# Substitutions in a minibinder against Bacillales Immunity protein 22

The target was Immunity protein 22 from Bacillales, or possibly one domain of it.

Target sequence: MEKKGYVSMFIGDVSSFEELESYVMQSYTEDGDWVNSQFEKDFSIEYYDEDFLEVEFYNEPSNDLRVILKGFSYDEKIIPGFIGICGEYLDQEVNSVILLYNFAYDGTVKETNRFRFLGALPYM

Starting binder sequence: MEWTRATDEDGDTVYLRELERDGRRYAVIVIDNGNLRMFIVDLDDLERQPPDDRRRYLEDFRR

Predicted starting complex, target first:
């Protein structure tokens, strides 16, 4: 759900940046009908604001949160936060990250075949 | 759906694609520094930025 000052983090593996972009982008049909992204469908998210989305595709997969999160908005605050939840290193390497700012994911789906929800933390 | 290419102050390649939804204009920005990071800037409401000011990347395309 929308929640100012929170960020939700998802990690995963895709085959290319184009696949990551297609996964998270919302669209309209030629008739003007709204189409939720596959990301929204997978995690049963009714709506999020794409303006608060930051994603990254890594050419070399990593399990190091400091590497993964370096350079995202407010990274100096969110890196220690997510390390506190997950430790410095993930169980496996990933090549994609989705950060959704001003949103605290509280759905029951924690993992799909491509992405896993790590947590929601305050970044302010 | 066409990307415009530029180079930022650090020498990284930056791509921009405009899109329009509900009469509002957005810039989809991709930064290539060896990894590809994507985010969106609301061109009709620059105050809606996330915690960091993403508008600075628009300067790379003002040439």
């Amino acid at each position: 759900m929308e929640k100012k000052g929170y960020v939700s983090m998802f990690i995963g593996d895709v085959s290319s940046f184009e696949e990551l972009e297609s996964y998270v982008m919302q669209s309209y049909t030629e008739d003007g009908d709204w189409v939720n992204s596959q990301f929204e469908k997978d995690f049963s998210i009714e709506y999020y604001d794409e303006d608060f989305l930051e994603v990254e595709f890594y050419n070399e997969p990593s399990n190091d949160l400091r590497v993964i999160l370096k350079g995202f908005s407010y990274d100096e605050k969110i890196i220690p936060g997510f390390i506190g939840i997950c430790g410095e290193y993930l169980d496996q390497e990933v090549n994609s990250v989705i950060l959704l700012y001003n949103f605290a994911y509280d759905g029951t789906v924690k993992e799909t075949n491509r992405f896993r929800f790590l947590g929601a933390l305050p970044y302010m | 759906m066409e990307w415009t290419r530029a180079t930022d102050e650090d020498g990284d390649t930056v791509y921009l694609r405009e899109l329009e939804r509900d009469g509002r204009r957005y810039a989809v920005i991709v930064i290539d520094n060896g990894n590809l990071r994507m985010f969106i800037v609301d061109l009709d409401d620059l105050e809606r930025q996330p915690p960091d000011d993403r508008r600075r990347y628009l300067e790379d395309f003002r040439r």

All structures and binding outcomes described here were predicted computationally, and none was measured.

## R54N

Binder R54, in the helix, formed a salt bridge with target E54 and hydrogen bonds to the target backbone at D51 and L53. Predicted binding after R54N was on par with that of the starting design, which remained the baseline (the best design so far, on which each variant was built). Asparagine made only a hydrogen bond to target E54, suggesting that a neutral polar group could stand in for the charge.

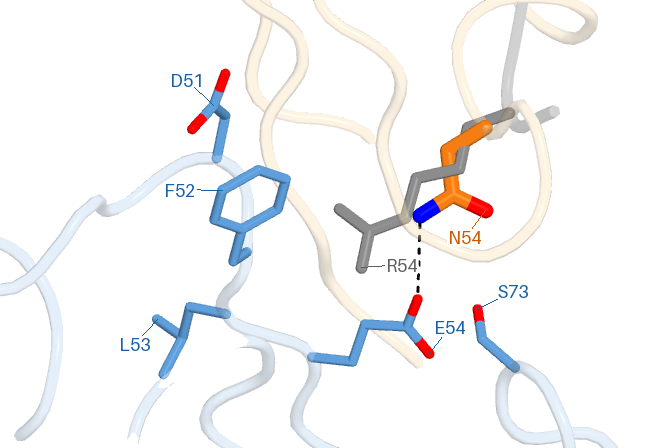
R54N near target D51, F52, L53, E54 and S73, with the old side chain in gray, the new one in orange and target residues in blue. In every panel, a dashed line is a polar contact in that particular model; the text counts only contacts that most of the models share.

## I31V/I40T

Binder I31, in strand 3, had no persistent target contact, whereas I40, in strand 4, lay against target M25 and E50. As a result of I31V/I40T, predicted affinity was reduced, and the pair was discarded. T40 hydrogen-bonded to the target backbone at E50 and D51, but the binder shifted and its R48 lost salt bridges to target D49 and D51. The new polar bonds probably compensated poorly for nonpolar packing, although I31V may also have contributed.

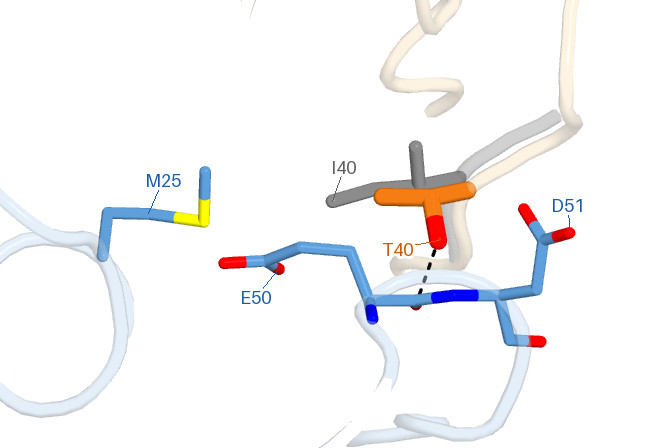
I40T beside target M25, E50 and D51.

## M38K/P51M

Binder M38, in strand 4, nestled among target F17, E21, M25 and V55 and paired with the V55 backbone. Binder loop residue P51 rested on target Y74, Y101 and Y123. Modeling suggested that, upon M38K/P51M, the binder lost much of its affinity, so the baseline stood. The variant could not be placed reliably on the target. Burying a lysine charge in a largely nonpolar site was a likely cause, though the substitutions were not separated.

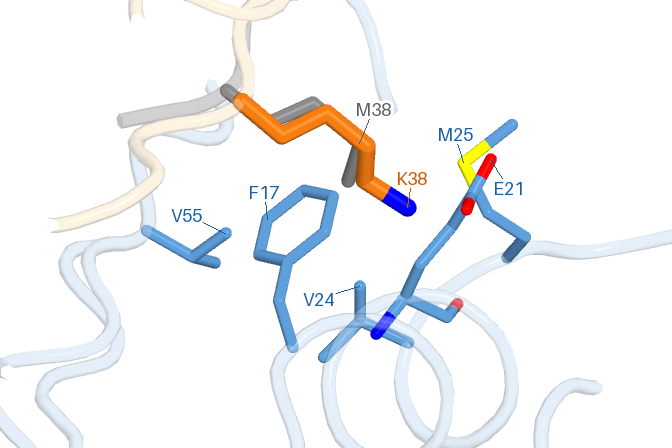
M38K overlaid on the earlier pose, with target F17, E21, V24, M25 and V55.

## L19I

Binder L19, in strand 2, only grazed target M25. Computed binding after L19I matched that of the baseline, which was kept. Isoleucine made the same marginal contact, as might be expected of an isomer at the edge of an interface.

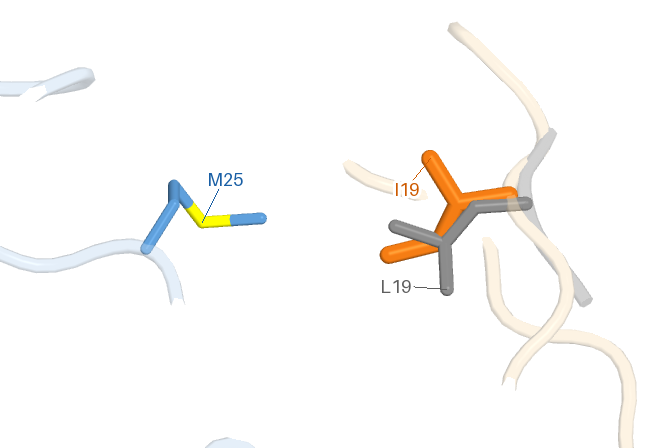
L19I beside target M25.

## M38N/P50M

This variant replaced binder M38, seated among target F17, E21, M25 and V55, and binder loop residue P50, which touched target F52. As a result of M38N/P50M, predicted affinity fell sharply, and neither substitution was retained. No dependable binding mode emerged. The parallel with M38K/P51M suggested that position 38 needed a hydrophobic side chain, although each variant also removed a proline.

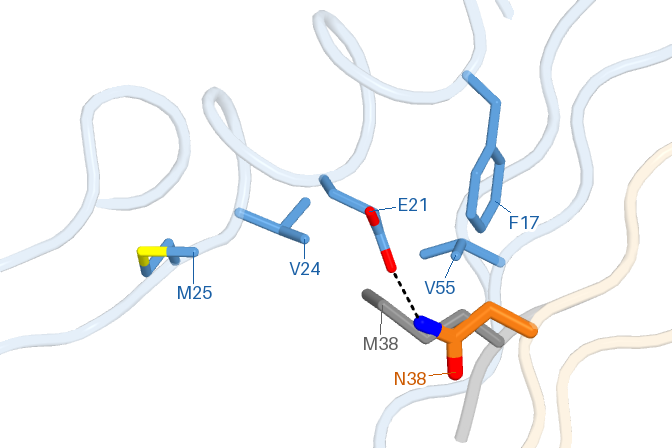
M38N with target F17, E21, V24, M25 and V55.

## D53E/R54H

In the binder helix, D53 lacked a stable target contact, while R54 engaged target E54 and the nearby backbone. Modeling suggested that, upon D53E/R54H, the binder retained its affinity, leaving the baseline unchanged. Histidine lay against target E54 and hydrogen-bonded to it, apparently an adequate replacement for the salt bridge. Binder E53 brushed target S73, and binder P51 moved from the target tyrosines to that same serine.

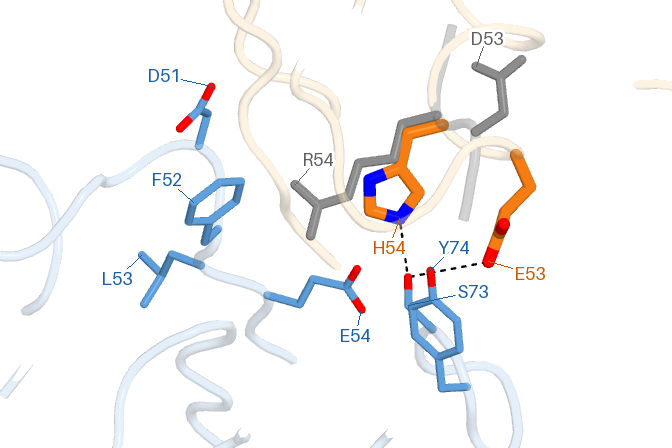
R54H and D53E near target D51, F52, L53, E54, S73 and Y74.

## D53E

Binder D53, which had no regular partner on the target, was next replaced alone. Predicted binding after D53E was comparable to that of the baseline, and the substitution was not adopted. Glutamate found no lasting partner either. Binder R48 lost its salt bridges and P50 left target F52, while binder R21 gained packing against target W34 and E50, hinting that these contacts could be traded at little cost.

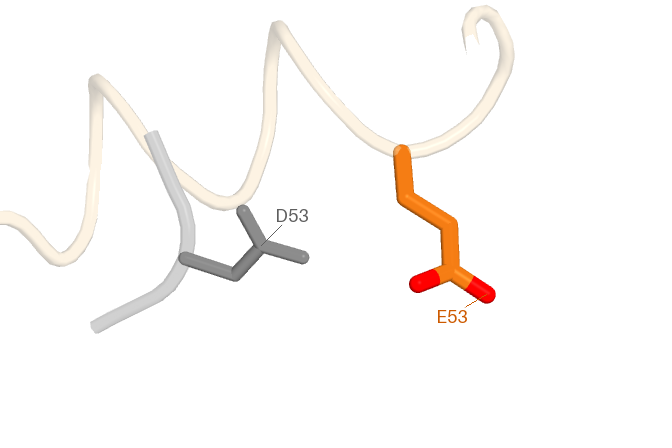
D53E, with the earlier binder overlaid on the new pose and no target residue close enough to draw.

## R21Y/V30L/R54S

Binder R21, in strand 2, formed a salt bridge with target E50, hydrogen-bonded to the Q26 backbone and lay along Q26 and Y28. Binder V30, in strand 3, touched target F17, and binder R54 paired with target E54. As a result of R21Y/V30L/R54S, computed affinity declined, and the baseline was kept. Y21 packed against target Y28, W34 and E50, binder L30 still met target F17, and binder S54 scarcely reached the target. Losing two salt bridges to an acidic surface was a plausible cause, but no substitution could be singled out.

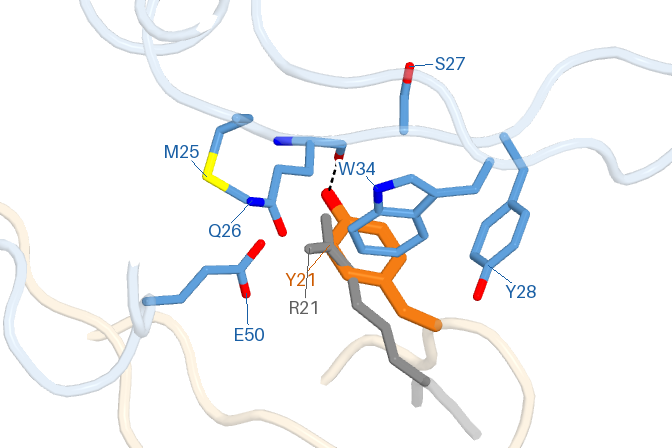
R21Y among target M25, Q26, S27, Y28, W34 and E50.

## Y26K/P50L/D60L

Binder Y26, in strand 3, leaned on target D51, binder P50 touched target F52, and binder D60, in the helix, had no stable contact. Modeling suggested that, upon Y26K/P50L/D60L, the binder gained affinity, and this variant became the baseline. K26 formed salt bridges with target E50 and D51. Binder L50 spread across target F52, Y74, Y101 and Y123 and made a backbone hydrogen bond to Y74, while binder P51 moved to target S73. Either charge complementarity or the rearranged loop could have helped, and an indirect effect of D60L was not excluded.

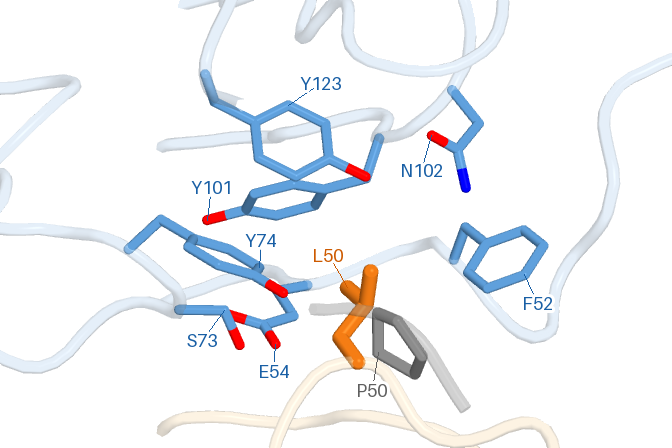
P50L among target F52, E54, S73, Y74, Y101 and Y123.

## A6G/P51S

Binder A6, in strand 1, made no sustained target contact, and P51 now rested on target S73. Predicted binding after A6G/P51S was level with that of the baseline, so neither substitution was carried forward. Serine only skimmed target S73. The proline was perhaps dispensable because binder L50 already covered the aromatic patch.

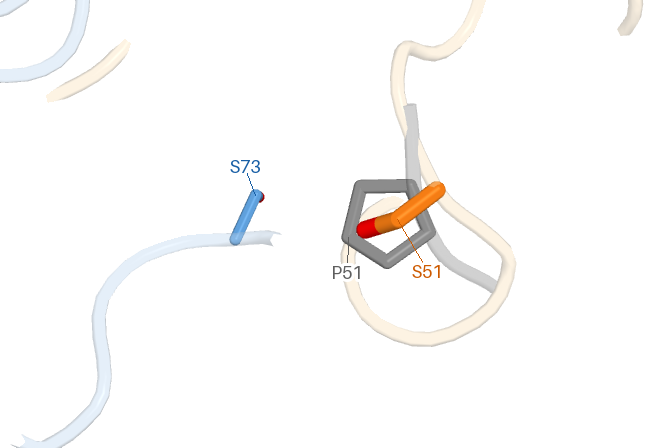
P51S beside target S73.

## D22E/L36M/L50F

Binder loop residue D22 lightly touched target Y28, and binder L50 occupied the aromatic patch. Binder L36, in strand 4, contacted target F17 and paired with the F57 backbone. As a result of D22E/L36M/L50F, predicted affinity was neither gained nor lost, and the baseline stood. E22 hydrogen-bonded to target Y28, and binder M36 preserved the contacts of leucine. Binder F50 met target F52, S73 and Y101 but not Y74 or Y123, so small gains and losses may have canceled.

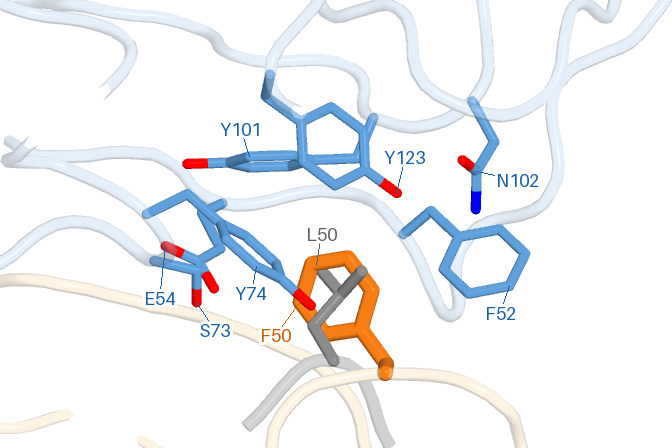
L50F among target F52, E54, S73, Y74, Y101 and Y123.

## L19I/R48H/P51Q

Binder L19 grazed target M25, and binder P51 touched target S73. Binder loop residue R48 formed salt bridges with target D49 and D51 and lay against F52. Modeling suggested that, upon L19I/R48H/P51Q, affinity was maintained, and the baseline did not change. I19 remained marginal, while H48 hydrogen-bonded to target D49 and packed against D51 and F52. Binder Q51 hydrogen-bonded to target S73 and took over the packing against Y74 from binder L50. These contacts may have offset the lost salt bridges.

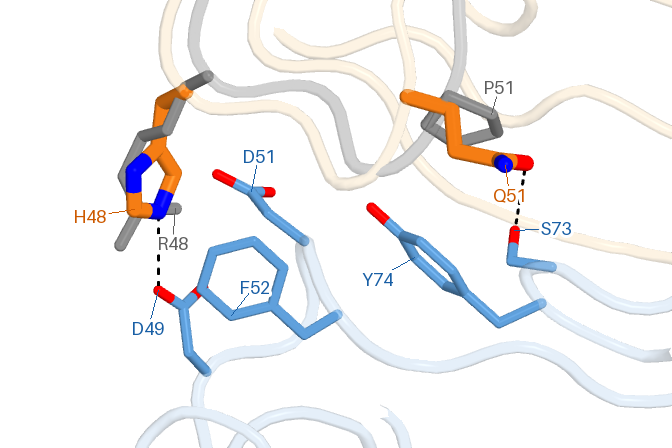
R48H and P51Q with target D49, D51, F52, S73 and Y74.

## L50P

Binder L50, which contacted target F52, Y74, Y101 and Y123, was returned to proline. Computed binding after L50P was similar to that of the baseline, which kept its leucine. P50 touched only target F52, but binder P51 returned to the three tyrosines. The loop thus appeared able to cover the patch from either position. This also pointed to Y26K as the likelier source of the earlier gain, although it was never separated from D60L.

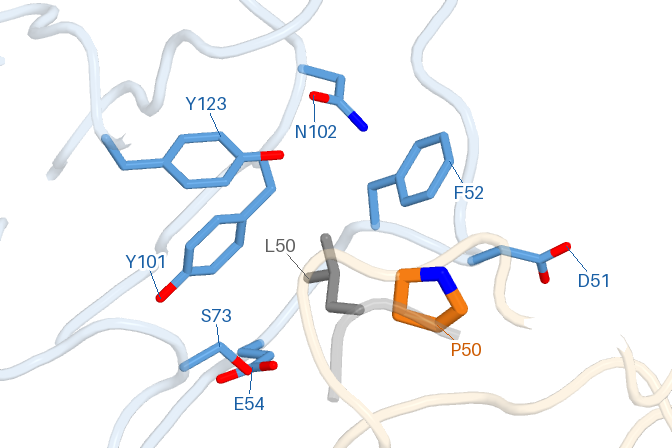
L50P near target D51, F52, E54, S73, Y101 and Y123.

## W3N/L36F/M38Y

Binder loop residue W3 had a glancing contact with target E21. In binder strand 4, L36 and M38 both met target F17, with M38 also reaching target E21 and V55. As a result of W3N/L36F/M38Y, predicted affinity decreased, and the variant was set aside. N3 had no stable contact, whereas both aromatic replacements preserved the packing and backbone pairing, and F36 added packing against target F57. However, binder I40 lost target M25, and binder L50 no longer packed against target Y74. The larger rings may have altered how the strand sat, but the contacts did not identify a single cause.

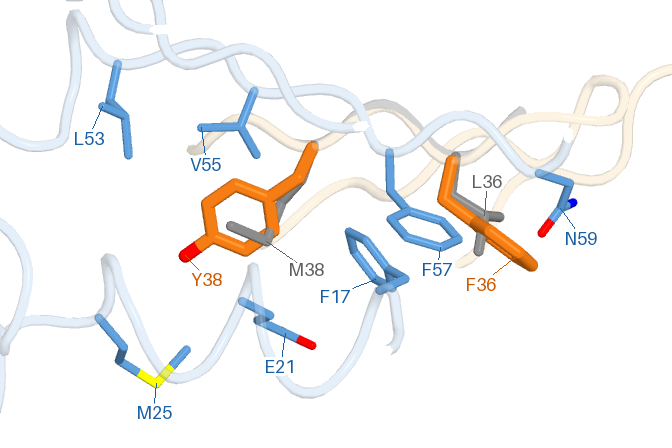
M38Y and L36F with target F17, E21, M25, L53, V55, F57 and N59.

## P51S/R54H

Binder P51 rested on target S73, while binder R54 formed a salt bridge with target E54 and a hydrogen bond to the D51 backbone. Modeling suggested that, upon P51S/R54H, the binder gained affinity, and both substitutions entered the baseline. S51 hydrogen-bonded to target S73 and touched Y74. Binder H54 hydrogen-bonded to target E54, against which both it and binder L50 packed. Each substitution had appeared in an earlier variant without benefit, so the gain may have depended on the two together letting this segment settle against the target.

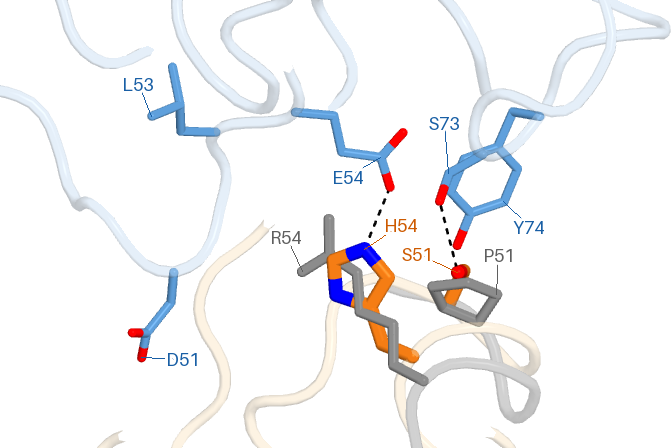
R54H and P51S with target D51, L53, E54, S73 and Y74.

## R21S

Binder R21 still paired with target E50 and hydrogen-bonded to the Q26 backbone. Predicted binding after R21S was on par with that of the baseline, and arginine was kept. Serine hydrogen-bonded to target E50, and the backbone of binder D22 gained a hydrogen bond to target Y28, possibly in compensation. Loss of this salt bridge alone therefore seemed tolerable in this background.

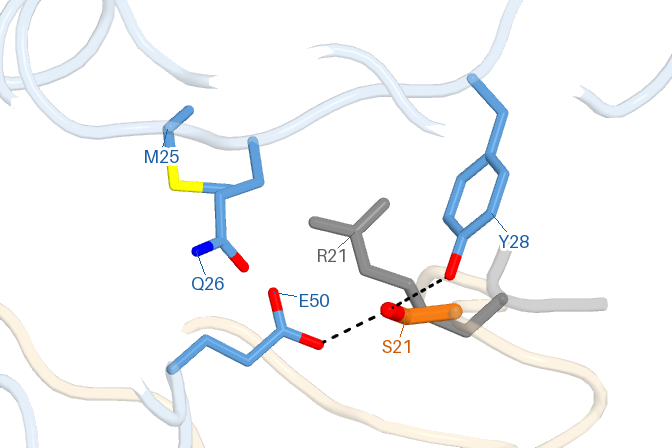
R21S beside target M25, Q26, Y28 and E50.

## T7I/R21S

The same replacement of binder R21, the partner of target Q26 and E50, was combined with one at binder T7, a strand 1 residue without regular target contact. As a result of T7I/R21S, computed affinity neither rose nor fell, and the baseline stood. The hydrogen bonds to target E50 and Y28 recurred. Binder I7 did not engage the target, which probably explained why it added nothing.

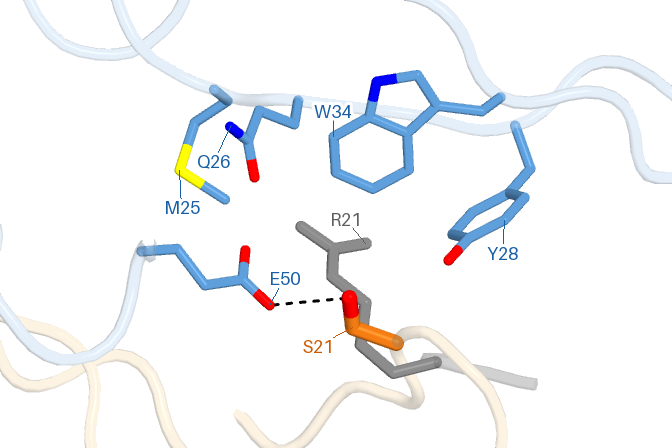
R21S beside target M25, Q26, Y28, W34 and E50.

## D12N/E20V

In binder strand 2, D12 had no persistent contact and E20 only brushed target Y28. Modeling suggested that, upon D12N/E20V, the binder held its affinity, and the pair was not adopted. Neither new residue engaged the target, and binder L50 and H54 ceased to pack against target E54. The two removed charges were perhaps too peripheral to matter.

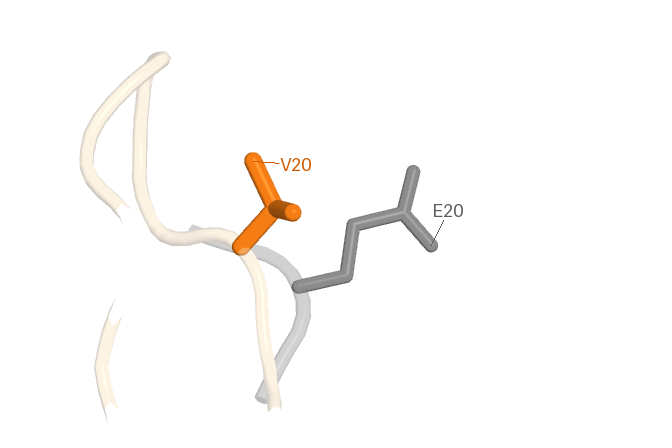
E20V, with no target residue close enough to draw.

## L46P

Binder L46 lay in the loop between strand 4 and the helix, without a stable target contact. Predicted binding after L46P was better than that of the baseline, and the substitution was retained. Proline made no lasting contact either, and binder H54 lost its packing against target E54 while keeping the hydrogen bond. The contacts did not explain the gain. Proline restricts the backbone and may have steadied the loop carrying binder R48, L50 and S51.

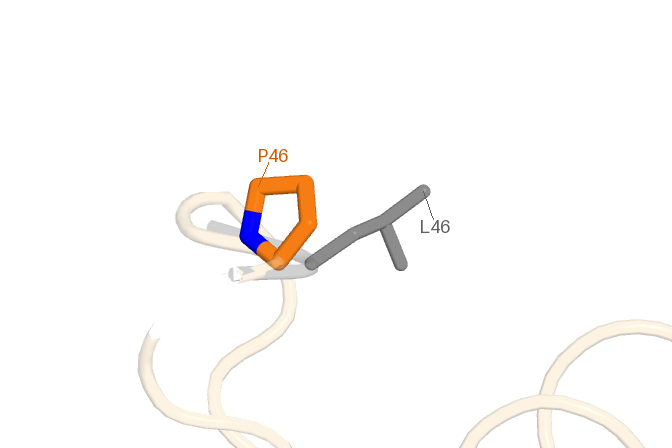
L46P, with no target residue close enough to draw.

## Y26K/L46P/P50L/P51S/R54H/D60L

The best design overall carried these six substitutions. It was predicted to bind far better than the starting design, and its interface was modeled with confidence.

Final binder sequence: MEWTRATDEDGDTVYLRELERDGRRKAVIVIDNGNLRMFIVDLDDPERQLSDDHRRYLELFRR

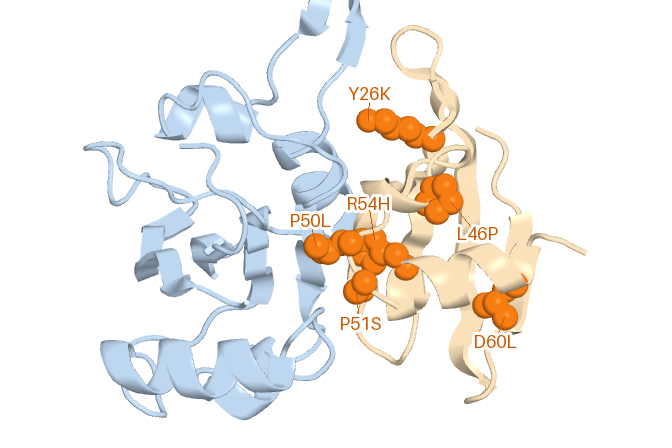
The final complex, with the target in pale blue, the binder in pale orange and side chains that differ from the start as orange spheres.

The predictions favored a binder whose strand 4 paired, through L36 and M38, with the target backbone at F57 and V55. Nonpolar side chains at binder positions 30, 36, 38 and 40 covered the surface around target F17, M25 and V55. Binder R17 and R37 added salt bridges to target E21 and E56, respectively, and binder N35 bonded to the backbone of target N59, although these three were never varied.

Near the acidic target residues D49, E50 and D51, the models favored lysine at binder position 26, supported by R21 and R48, either of which could give way to a neutral hydrogen-bonding residue. The aromatic patch around target F52, Y74 and Y101 accepted several kinds of nonpolar cover. The preferred binder arrangement combined leucine at 50 and proline at 46 with serine at 51 and histidine at 54, the last two hydrogen-bonding to target S73 and E54.

The predictions argued against a charged or small polar residue at binder position 38 most strongly. They also disfavored threonine at 40, aromatic rings at both 36 and 38, and replacing R21 and R54 together with residues that lost their polar bonds, though each of these cautions came from variants with several substitutions.